# A minibinder for a Bacteroides CRISPR-associated protein

The target is a CRISPR-associated protein from Bacteroides, or possibly one domain of it. The site combines its N-terminal segment, a neighbouring helix, and nearby loops and strands.

Target sequence: MKCACSQFPLLINLSNHPYSCWGEQQRKAAQIYGECIDLPFPNINPFWNEEDIEKLSEQYLNKILEMREKRMVTVHVMGELTFCYSMIRKLLVNHIDCIASCAERDVEYVDDNHVKQVVFNFMRFRKYAEI

Starting binder, 85 residues: SRAEEELASLERNLAFYQKSLQLQKEVPPEEKADYDEILEKHAPFLTGLIKEFMAKNGPEMRAKAQAIQKELDALRKEAKEVANN

Modelled complex:
Amino acid sequence: MKCACSQFPLLINLSNHPYSCWGEQQRKAAQIYGECIDLPFPNINPFWNEEDIEKLSEQYLNKILEMREKRMVTVHVMGELTFCYSMIRKLLVNHIDCIASCAERDVEYVDDNHVKQVVFNFMRFRKYAEI
Amino acid sequence: SRAEEELASLERNLAFYQKSLQLQKEVPPEEKADYDEILEKHAPFLTGLIKEFMAKNGPEMRAKAQAIQKELDALRKEAKEVANN
Repeated sequence: MKCACSQFPLLINLSNHPYSCWGEQQRKAAQIYGECIDLPFPNINPFWNEEDIEKLSEQYLNKILEMREKRMVTVHVMGELTFCYSMIRKLLVNHIDCIASCAERDVEYVDDNHVKQVVFNFMRFRKYAEI
Repeated sequence: SRAEEELASLERNLAFYQKSLQLQKEVPPEEKADYDEILEKHAPFLTGLIKEFMAKNGPEMRAKAQAIQKELDALRKEAKEVANN
């Protein structure tokens, strides 16, 4: 019921692609980060200013810190660029590693020169590094 | 009991460390560094959990937790060898 003493590593998926929709290769690569839970990426209003973004990322930081408690946490963060930058900066200051999915774009034609599909093939995770 | 649940959590963390080390052996060399970083972060985390558990529990449970720490130490030696190869 209450799991106060269970401190298993946690991967927080802050993106619009739920973990249940990840392919096998992405799920395999995710195993080293522990259990995965989704934190849906917020809708970013295009008319918001910088202060609005900072306020929202602070709200999300507080959510993530509550989810962390004493767990080992990694955050997979992908989405609207200005929110992501603000979010990553705050997470790194709090010693929470951030990663993104790296994918290869592949174009498939369904017939000669008319219809194409764009497929994204997961390749690896990459850390948002501080150098 | 509460102590038994906490001990099971320590055992789960040890198994996770071991599994991560095994997965590292199976990935290309360029990907091994990500596993090194996770393993280096997870080991002190688990040691901290073990110490907290031992501080709260009696001799029988402390002995079980010490056995988990001994296994972690052995796996960390193995992890250093994998990283160097």

All structures and binding effects described here come from prediction, and none has been measured. Every change is in the binder, and every contact partner named is in the target. Each mutant is compared with the parent sequence, the best design up to that point, and replaces it only if superior.

## The patch around target Gln7 and Phe8

What does S9D do in helix 1, where serine just grazes target Gln7?

Result: Computed binding is about the same. Aspartate rests against target Ala4, while binder His42 loses contact with Pro9, so the effects may cancel.

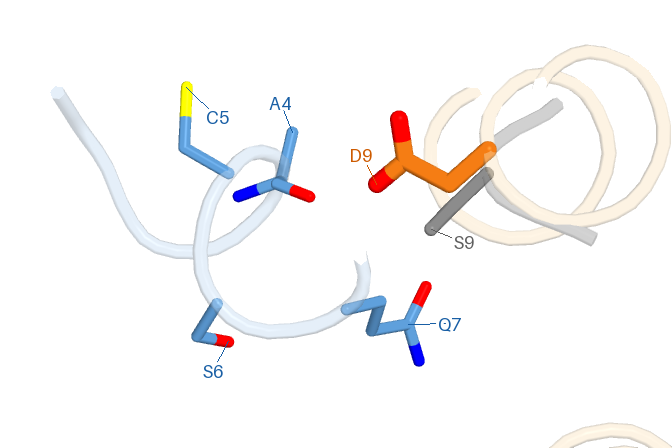
S9D beside target Ala4 and Gln7, with the old side chain gray, the new one orange and target residues blue. These views use one predicted model apiece and draw its polar contacts as dashes; the description keeps to bonds found in a majority of the models.

How does R2K/S9K/R12Q/F45M fare? Binder Arg2 has no regular partner, Ser9 grazes Gln7, Arg12 touches Phe8 and forms a salt bridge with Glu35, and Phe45 in helix 2 covers Gln7, Arg71 and Met72.

Result: The mutant is inferior by the score. Lys9 reaches target Cys3, Gln12 only brushes Phe8, and Met45 exchanges Gln7 for Pro9. Losing the aromatic ring or the arginine's contacts could be responsible.

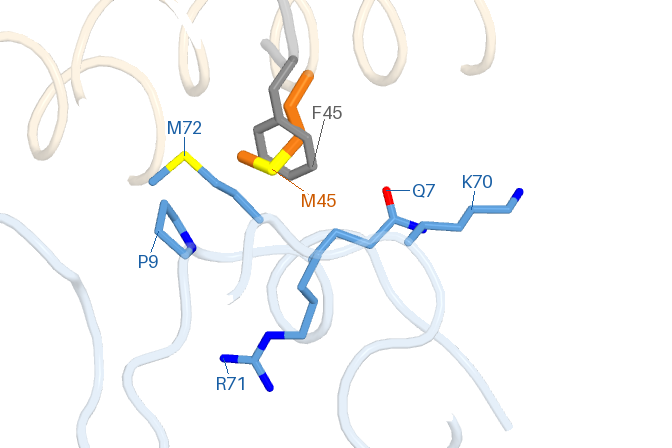
F45M among target Gln7, Pro9, Arg71 and Met72.

Does E6W matter, given that this helix 1 glutamate has no lasting partner?

Result: The score holds level. Tryptophan meets target Ala4, but so small a side chain probably offers little surface to bury.

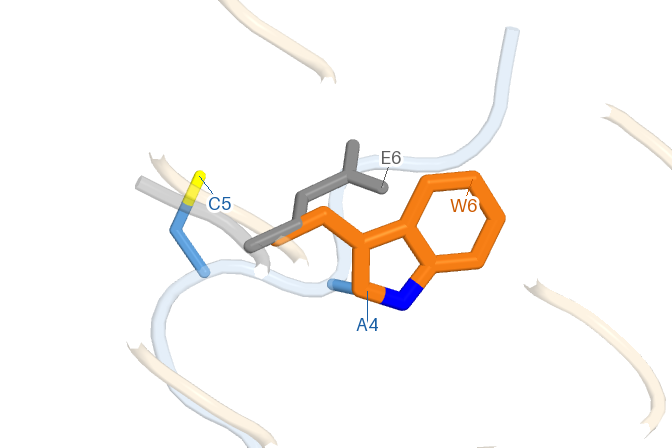
E6W near target Ala4 and Cys5.

What about R12E/N13E, which replaces the arginine contacting target Phe8 and Glu35 and an asparagine skimming Gln7, Phe8 and Pro9?

Result: Computed binding goes down. Glu13 hydrogen-bonds to the target Phe8 backbone, but the salt bridge disappears and binder Phe16 loses Gln31. Added negative charge may be unwelcome near target Glu35.

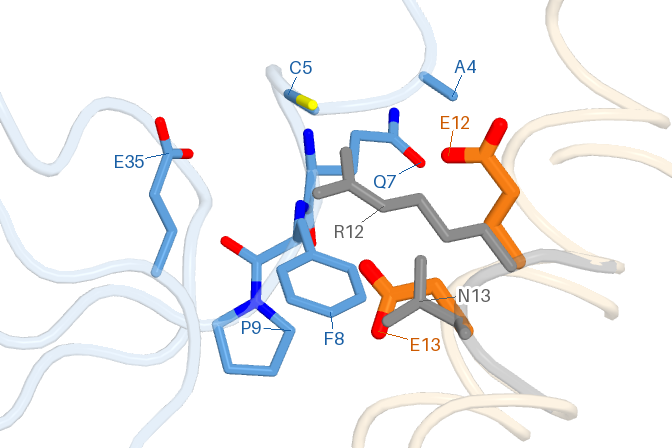
R12E/N13E with target Gln7, Phe8, Pro9 and Glu35.

## Target Arg124 and the helix bearing Ile32

What follows from E31L, at a helix 2 glutamate that makes no consistent contact?

Result: Computed binding goes up, and E31L enters the parent sequence. Leucine lies against target Arg124, plausibly using the hydrocarbon stretch of its side chain. Elsewhere, binder Asn13 gains a hydrogen bond to the Gln7 backbone and Ser20 meets Ile32. Binder Arg12 loses Phe8 and Glu35, suggesting that its salt bridge is dispensable.

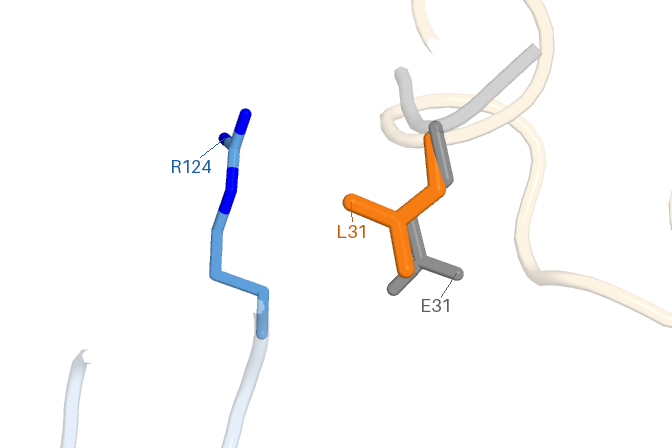
E31L beside target Arg124.

How does L23E/E26A/Y35A/L49M compare? Binder Leu23 skims Lys28, Gln31 and Ile32, Glu26 pairs with Lys28, Tyr35 leans on Ile32, and Leu49 touches Gln7.

Result: It is far inferior by the score and cannot be placed reliably on the target. Stripping nonpolar cover from target Ile32 is a possible cause, though no single change can be blamed.

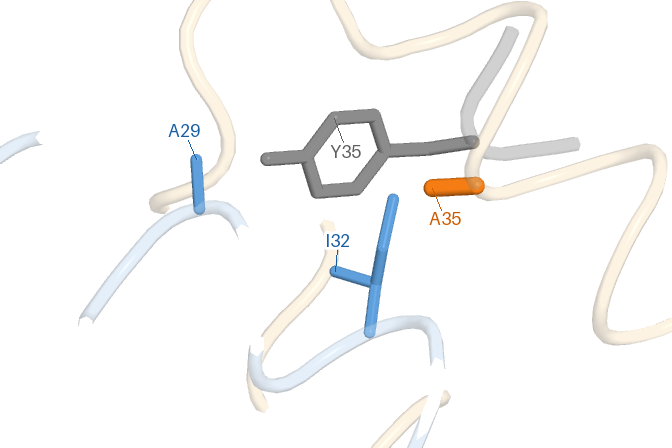
Y35A near target Ala29 and Ile32.

What is the effect of P44A/E71K, in helices 2 and 3, where neither original residue keeps a target contact?

Result: This mutant is superior by the score, and both changes are carried forward. Neither new residue engages the target, although binder Leu23 settles against Gln31 and Ile32. Direct contacts do not explain the gain; replacing proline may steady helix 2, but the lysine could also contribute.

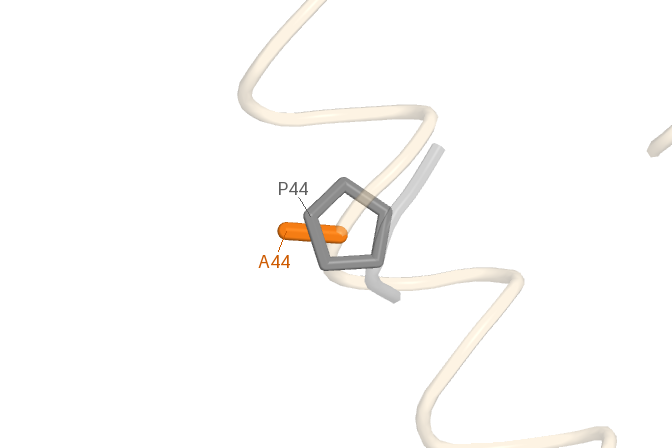
P44A, with no target residue close enough to draw.

What happens with N13W/E37W/I38N/K41Y? Binder Asn13 lightly touches Gln7, Phe8 and Pro9, Glu37 pairs with Lys127, and Ile38 covers Ile32 and Tyr33. Binder Lys41 contacts Met72 and forms a salt bridge with Asp97, close to Lys127.

Result: Computed binding goes down sharply, leaving no trustworthy bound arrangement. Removing salt bridges, adding bulky rings and making a hydrophobic contact polar may all play a part.

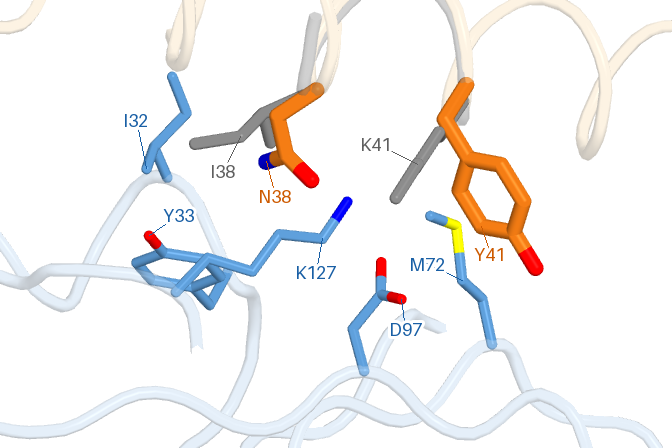
I38N/K41Y laid onto the earlier design's pose, near target Ile32, Tyr33, Met72, Asp97 and Lys127.

## Binder helix 2 across target Ile32 and Met72

Does H42N/I50Q make a difference? Binder His42 touches Pro9 and Met72 and hydrogen-bonds to the Ile32 backbone, while Ile50 has no stable partner.

Result: Mutant and parent sequence are roughly tied by the score. Asn42 keeps only glancing contacts, Gln50 finds no partner, and binder Phe45 gains Lys70. The histidine's hydrogen bond appears unnecessary.

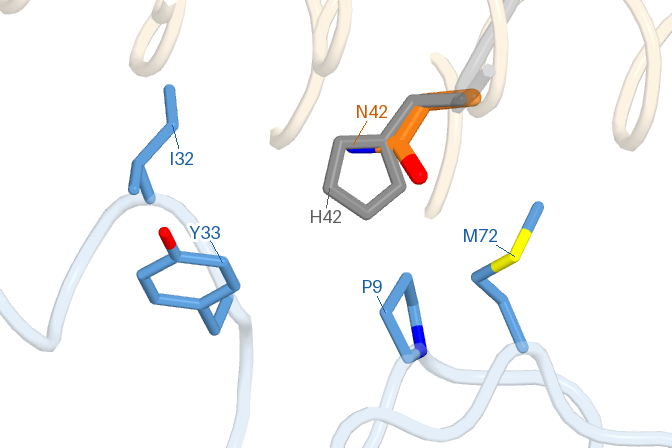
H42N among target Pro9, Ile32 and Met72.

What comes of Y35H/L49Y, where the original tyrosine rests on target Ile32 and the leucine on Gln7?

Result: Computed binding hardly moves. His35 retains target Ile32, and Tyr49 retains Gln7 while adding a hydrogen bond to the Lys70 backbone. That bond may merely replace one with water.

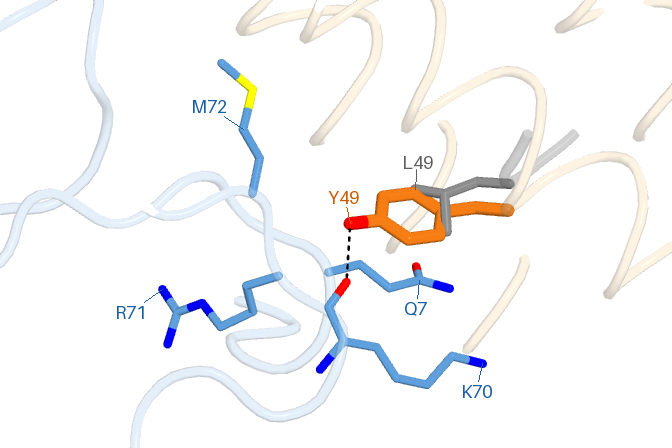
L49Y beside target Gln7 and Lys70.

How does H42N behave alone, replacing the histidine that contacts target Pro9, Met72 and the Ile32 backbone?

Result: The score is essentially unchanged. Asparagine only brushes target Ile32 and Met72. Binder Glu52 gains a salt bridge with Lys70 as Glu26 loses its bridge with Lys28, so adjustments elsewhere may balance out.

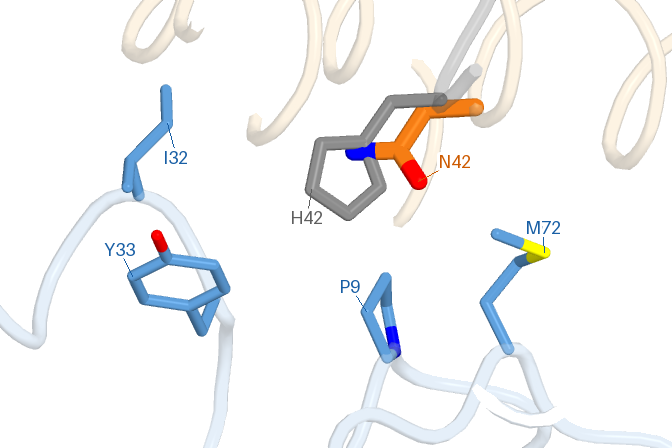
H42N with target Pro9, Ile32, Tyr33 and Met72.

What does S20T/D34Y/I38V/F45Y bring? Binder Ser20 touches Ile32, Asp34 pairs with Arg124, Ile38 covers Ile32 and Tyr33, and Phe45 lies across Gln7, Arg71 and Met72.

Result: Computed binding goes up, and the parent sequence takes all four changes. Thr20 and Val38 both contact target Ile32, and Tyr34 hydrogen-bonds to target Tyr33. Tyr45 preserves the old ring's contacts, adding target Pro9 and a hydrogen bond to the Gln7 backbone. Tyrosine's combination of ring and hydroxyl plausibly suits this partly polar surface, but the credit belongs to the group.

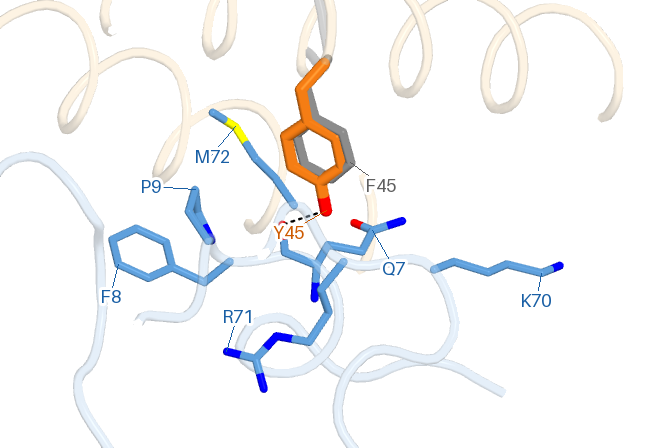
F45Y among target Gln7, Pro9, Arg71 and Met72.

## The binder's aromatic contacts and their neighbours

Where does F16D/E26L/Y34L/Y45W land? Binder Phe16 nestles among Phe8, Pro9, Gln31, Ile32 and Gly34, Glu26 pairs with Lys28, and Tyr34 bonds to Tyr33. Binder Tyr45 bonds to Gln7 and covers Pro9, Arg71 and Met72.

Result: By the score it is far inferior, and its position on the target is uncertain. A charged aspartate in the largely nonpolar pocket is a likely cost, perhaps compounded by losing both tyrosine hydroxyls.

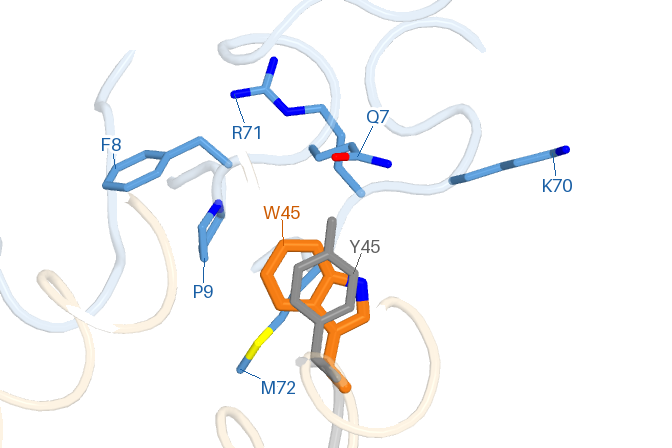
Y45W laid onto the earlier design's pose, near target Gln7, Pro9, Arg71 and Met72.

What if E26D shortens the glutamate that forms a salt bridge with target Lys28?

Result: Computed binding stays about level. Aspartate holds no regular contact, suggesting that this bridge contributes little.

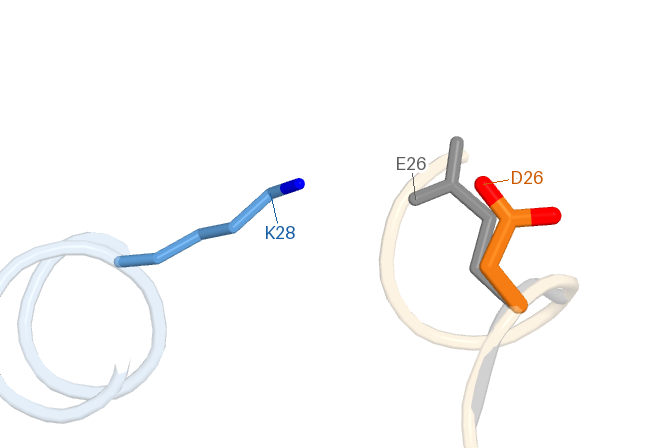
E26D near target Lys28.

How does R2E/F16H/T47S/K71E perform? Binder Arg2 touches Met1, Phe16 fills the pocket between Phe8 and Ile32, and Thr47 and Lys71 lack persistent partners.

Result: It is comparable to the parent sequence by the score. Glu2 grazes target Lys2, while His16 keeps Phe8 and Ile32 and hydrogen-bonds to the Ile32 backbone. That bond may compensate for the smaller ring's reduced coverage.

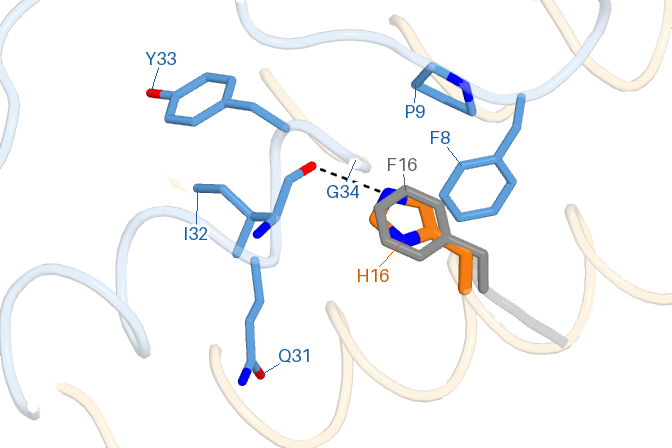
F16H among target Phe8, Pro9, Gln31 and Ile32.

What is the outcome of N13L/F16Y/V38S/Y45P? Binder Asn13 and Tyr45 both bond to the Gln7 backbone, Tyr45 also covers Pro9, Arg71 and Met72, Phe16 occupies its pocket, and Val38 touches Ile32.

Result: Computed binding goes down steeply, and no dependable complex emerges. Proline removes the ring and may distort helix 2, while the other changes could cost hydrogen bonding and nonpolar fit.

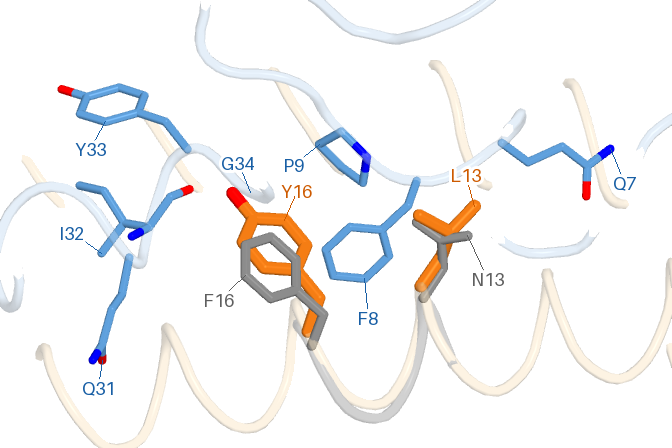
N13L/F16Y laid onto the earlier design's pose, near target Gln7, Phe8, Pro9 and Ile32.

What happens when T20S/L31E/V38I/Y45F restores four starting residues? Binder Thr20 and Val38 touch Ile32, Leu31 rests on Arg124, and Tyr45 bonds to Gln7 while covering Pro9, Arg71 and Met72.

Result: The mutant is far inferior by the score. Ser20 and Ile38 still reach target Ile32, but Glu31 loses Arg124, and Phe45 loses Pro9 and the hydrogen bond. Since E31L helps on its own, reversing it probably explains part of the drop.

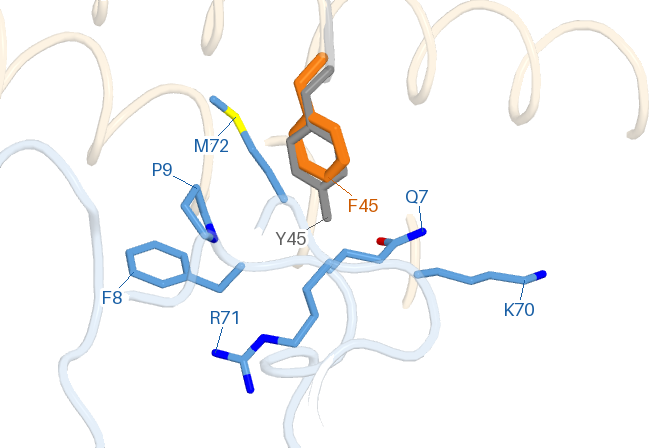
Y45F beside target Gln7, Pro9, Arg71 and Met72.

Does Y34F/E37M shift anything, given that the tyrosine hydrogen-bonds to target Tyr33 and the glutamate pairs with Lys127?

Result: There is little difference in computed binding. Phe34 meets target Phe125, and Met37 has no regular partner. Both polar links seem replaceable, possibly offset by the new aromatic contact.

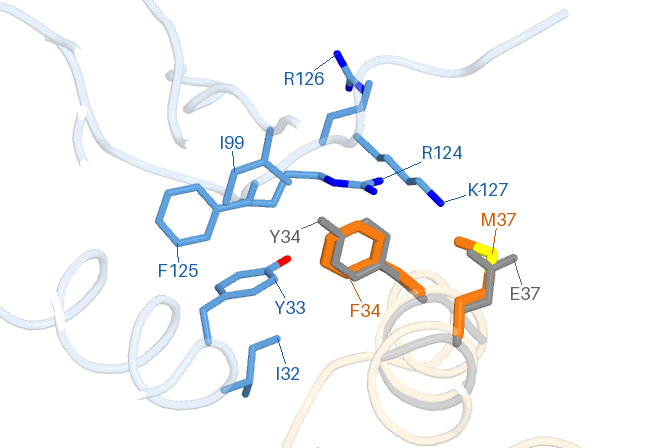
Y34F/E37M with target Tyr33, Phe125 and Lys127.

What does N13H/F16W do to the asparagine bonded to the target Gln7 backbone and the ring lying between target Phe8 and Ile32?

Result: Computed binding goes down by a wide margin. His13 touches target Phe8 and Pro9 but lacks the Gln7 bond. Trp16 keeps the pocket contacts and adds a hydrogen bond to the target Gln31 backbone, yet binder Ser9, Arg12 and Lys41 each lose an interaction. The larger side chains may push the binder out of register.

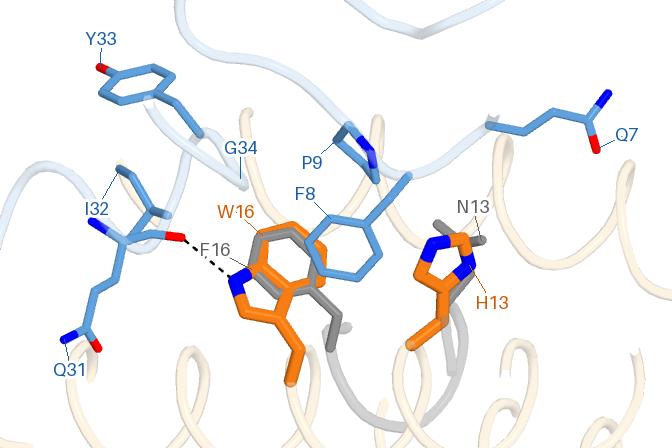
N13H/F16W among target Gln7, Phe8, Pro9, Gln31 and Ile32.

## The whole interface

The best design carries S20T/E31L/D34Y/I38V/P44A/F45Y/E71K. It is far superior to the start by the score, and its interface is predicted with confidence.

Final sequence: SRAEEELASLERNLAFYQKTLQLQKEVPPELKAYYDEVLEKHAAYLTGLIKEFMAKNGPEMRAKAQAIQKKLDALRKEAKEVANN

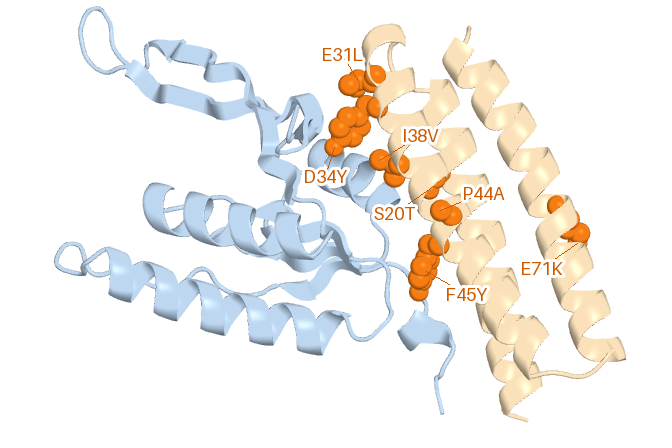
The final complex, with the target pale blue, the binder pale orange and side chains that differ from the start as orange spheres.

The predictions favor two aromatic anchors on the binder. Phe16 sits among target Phe8, Pro9, Gln31, Ile32 and Gly34, where histidine also appears acceptable. Tyr45 spans target Gln7, Pro9, Arg71 and Met72 and, like binder Asn13, hydrogen-bonds to the Gln7 backbone.

Around these, they favor covering target Ile32 with uncharged side chains (binder Thr20, Tyr35 and Val38) and placing leucine at position 31 against target Arg124, the only gain traced to a single change. Binder Ala44 and Lys71 help as a pair without touching the target. Position 42 and the salt bridges from binder Glu26 and Glu37 look more forgiving.

The predictions disfavor acidic residues at binder positions 12 and 13 together, and enlarging positions 13 and 16 together. Although the evidence comes from combined changes, they also argue against aspartate at 16, a polar residue at 38, and removing the ring at 35 or 45.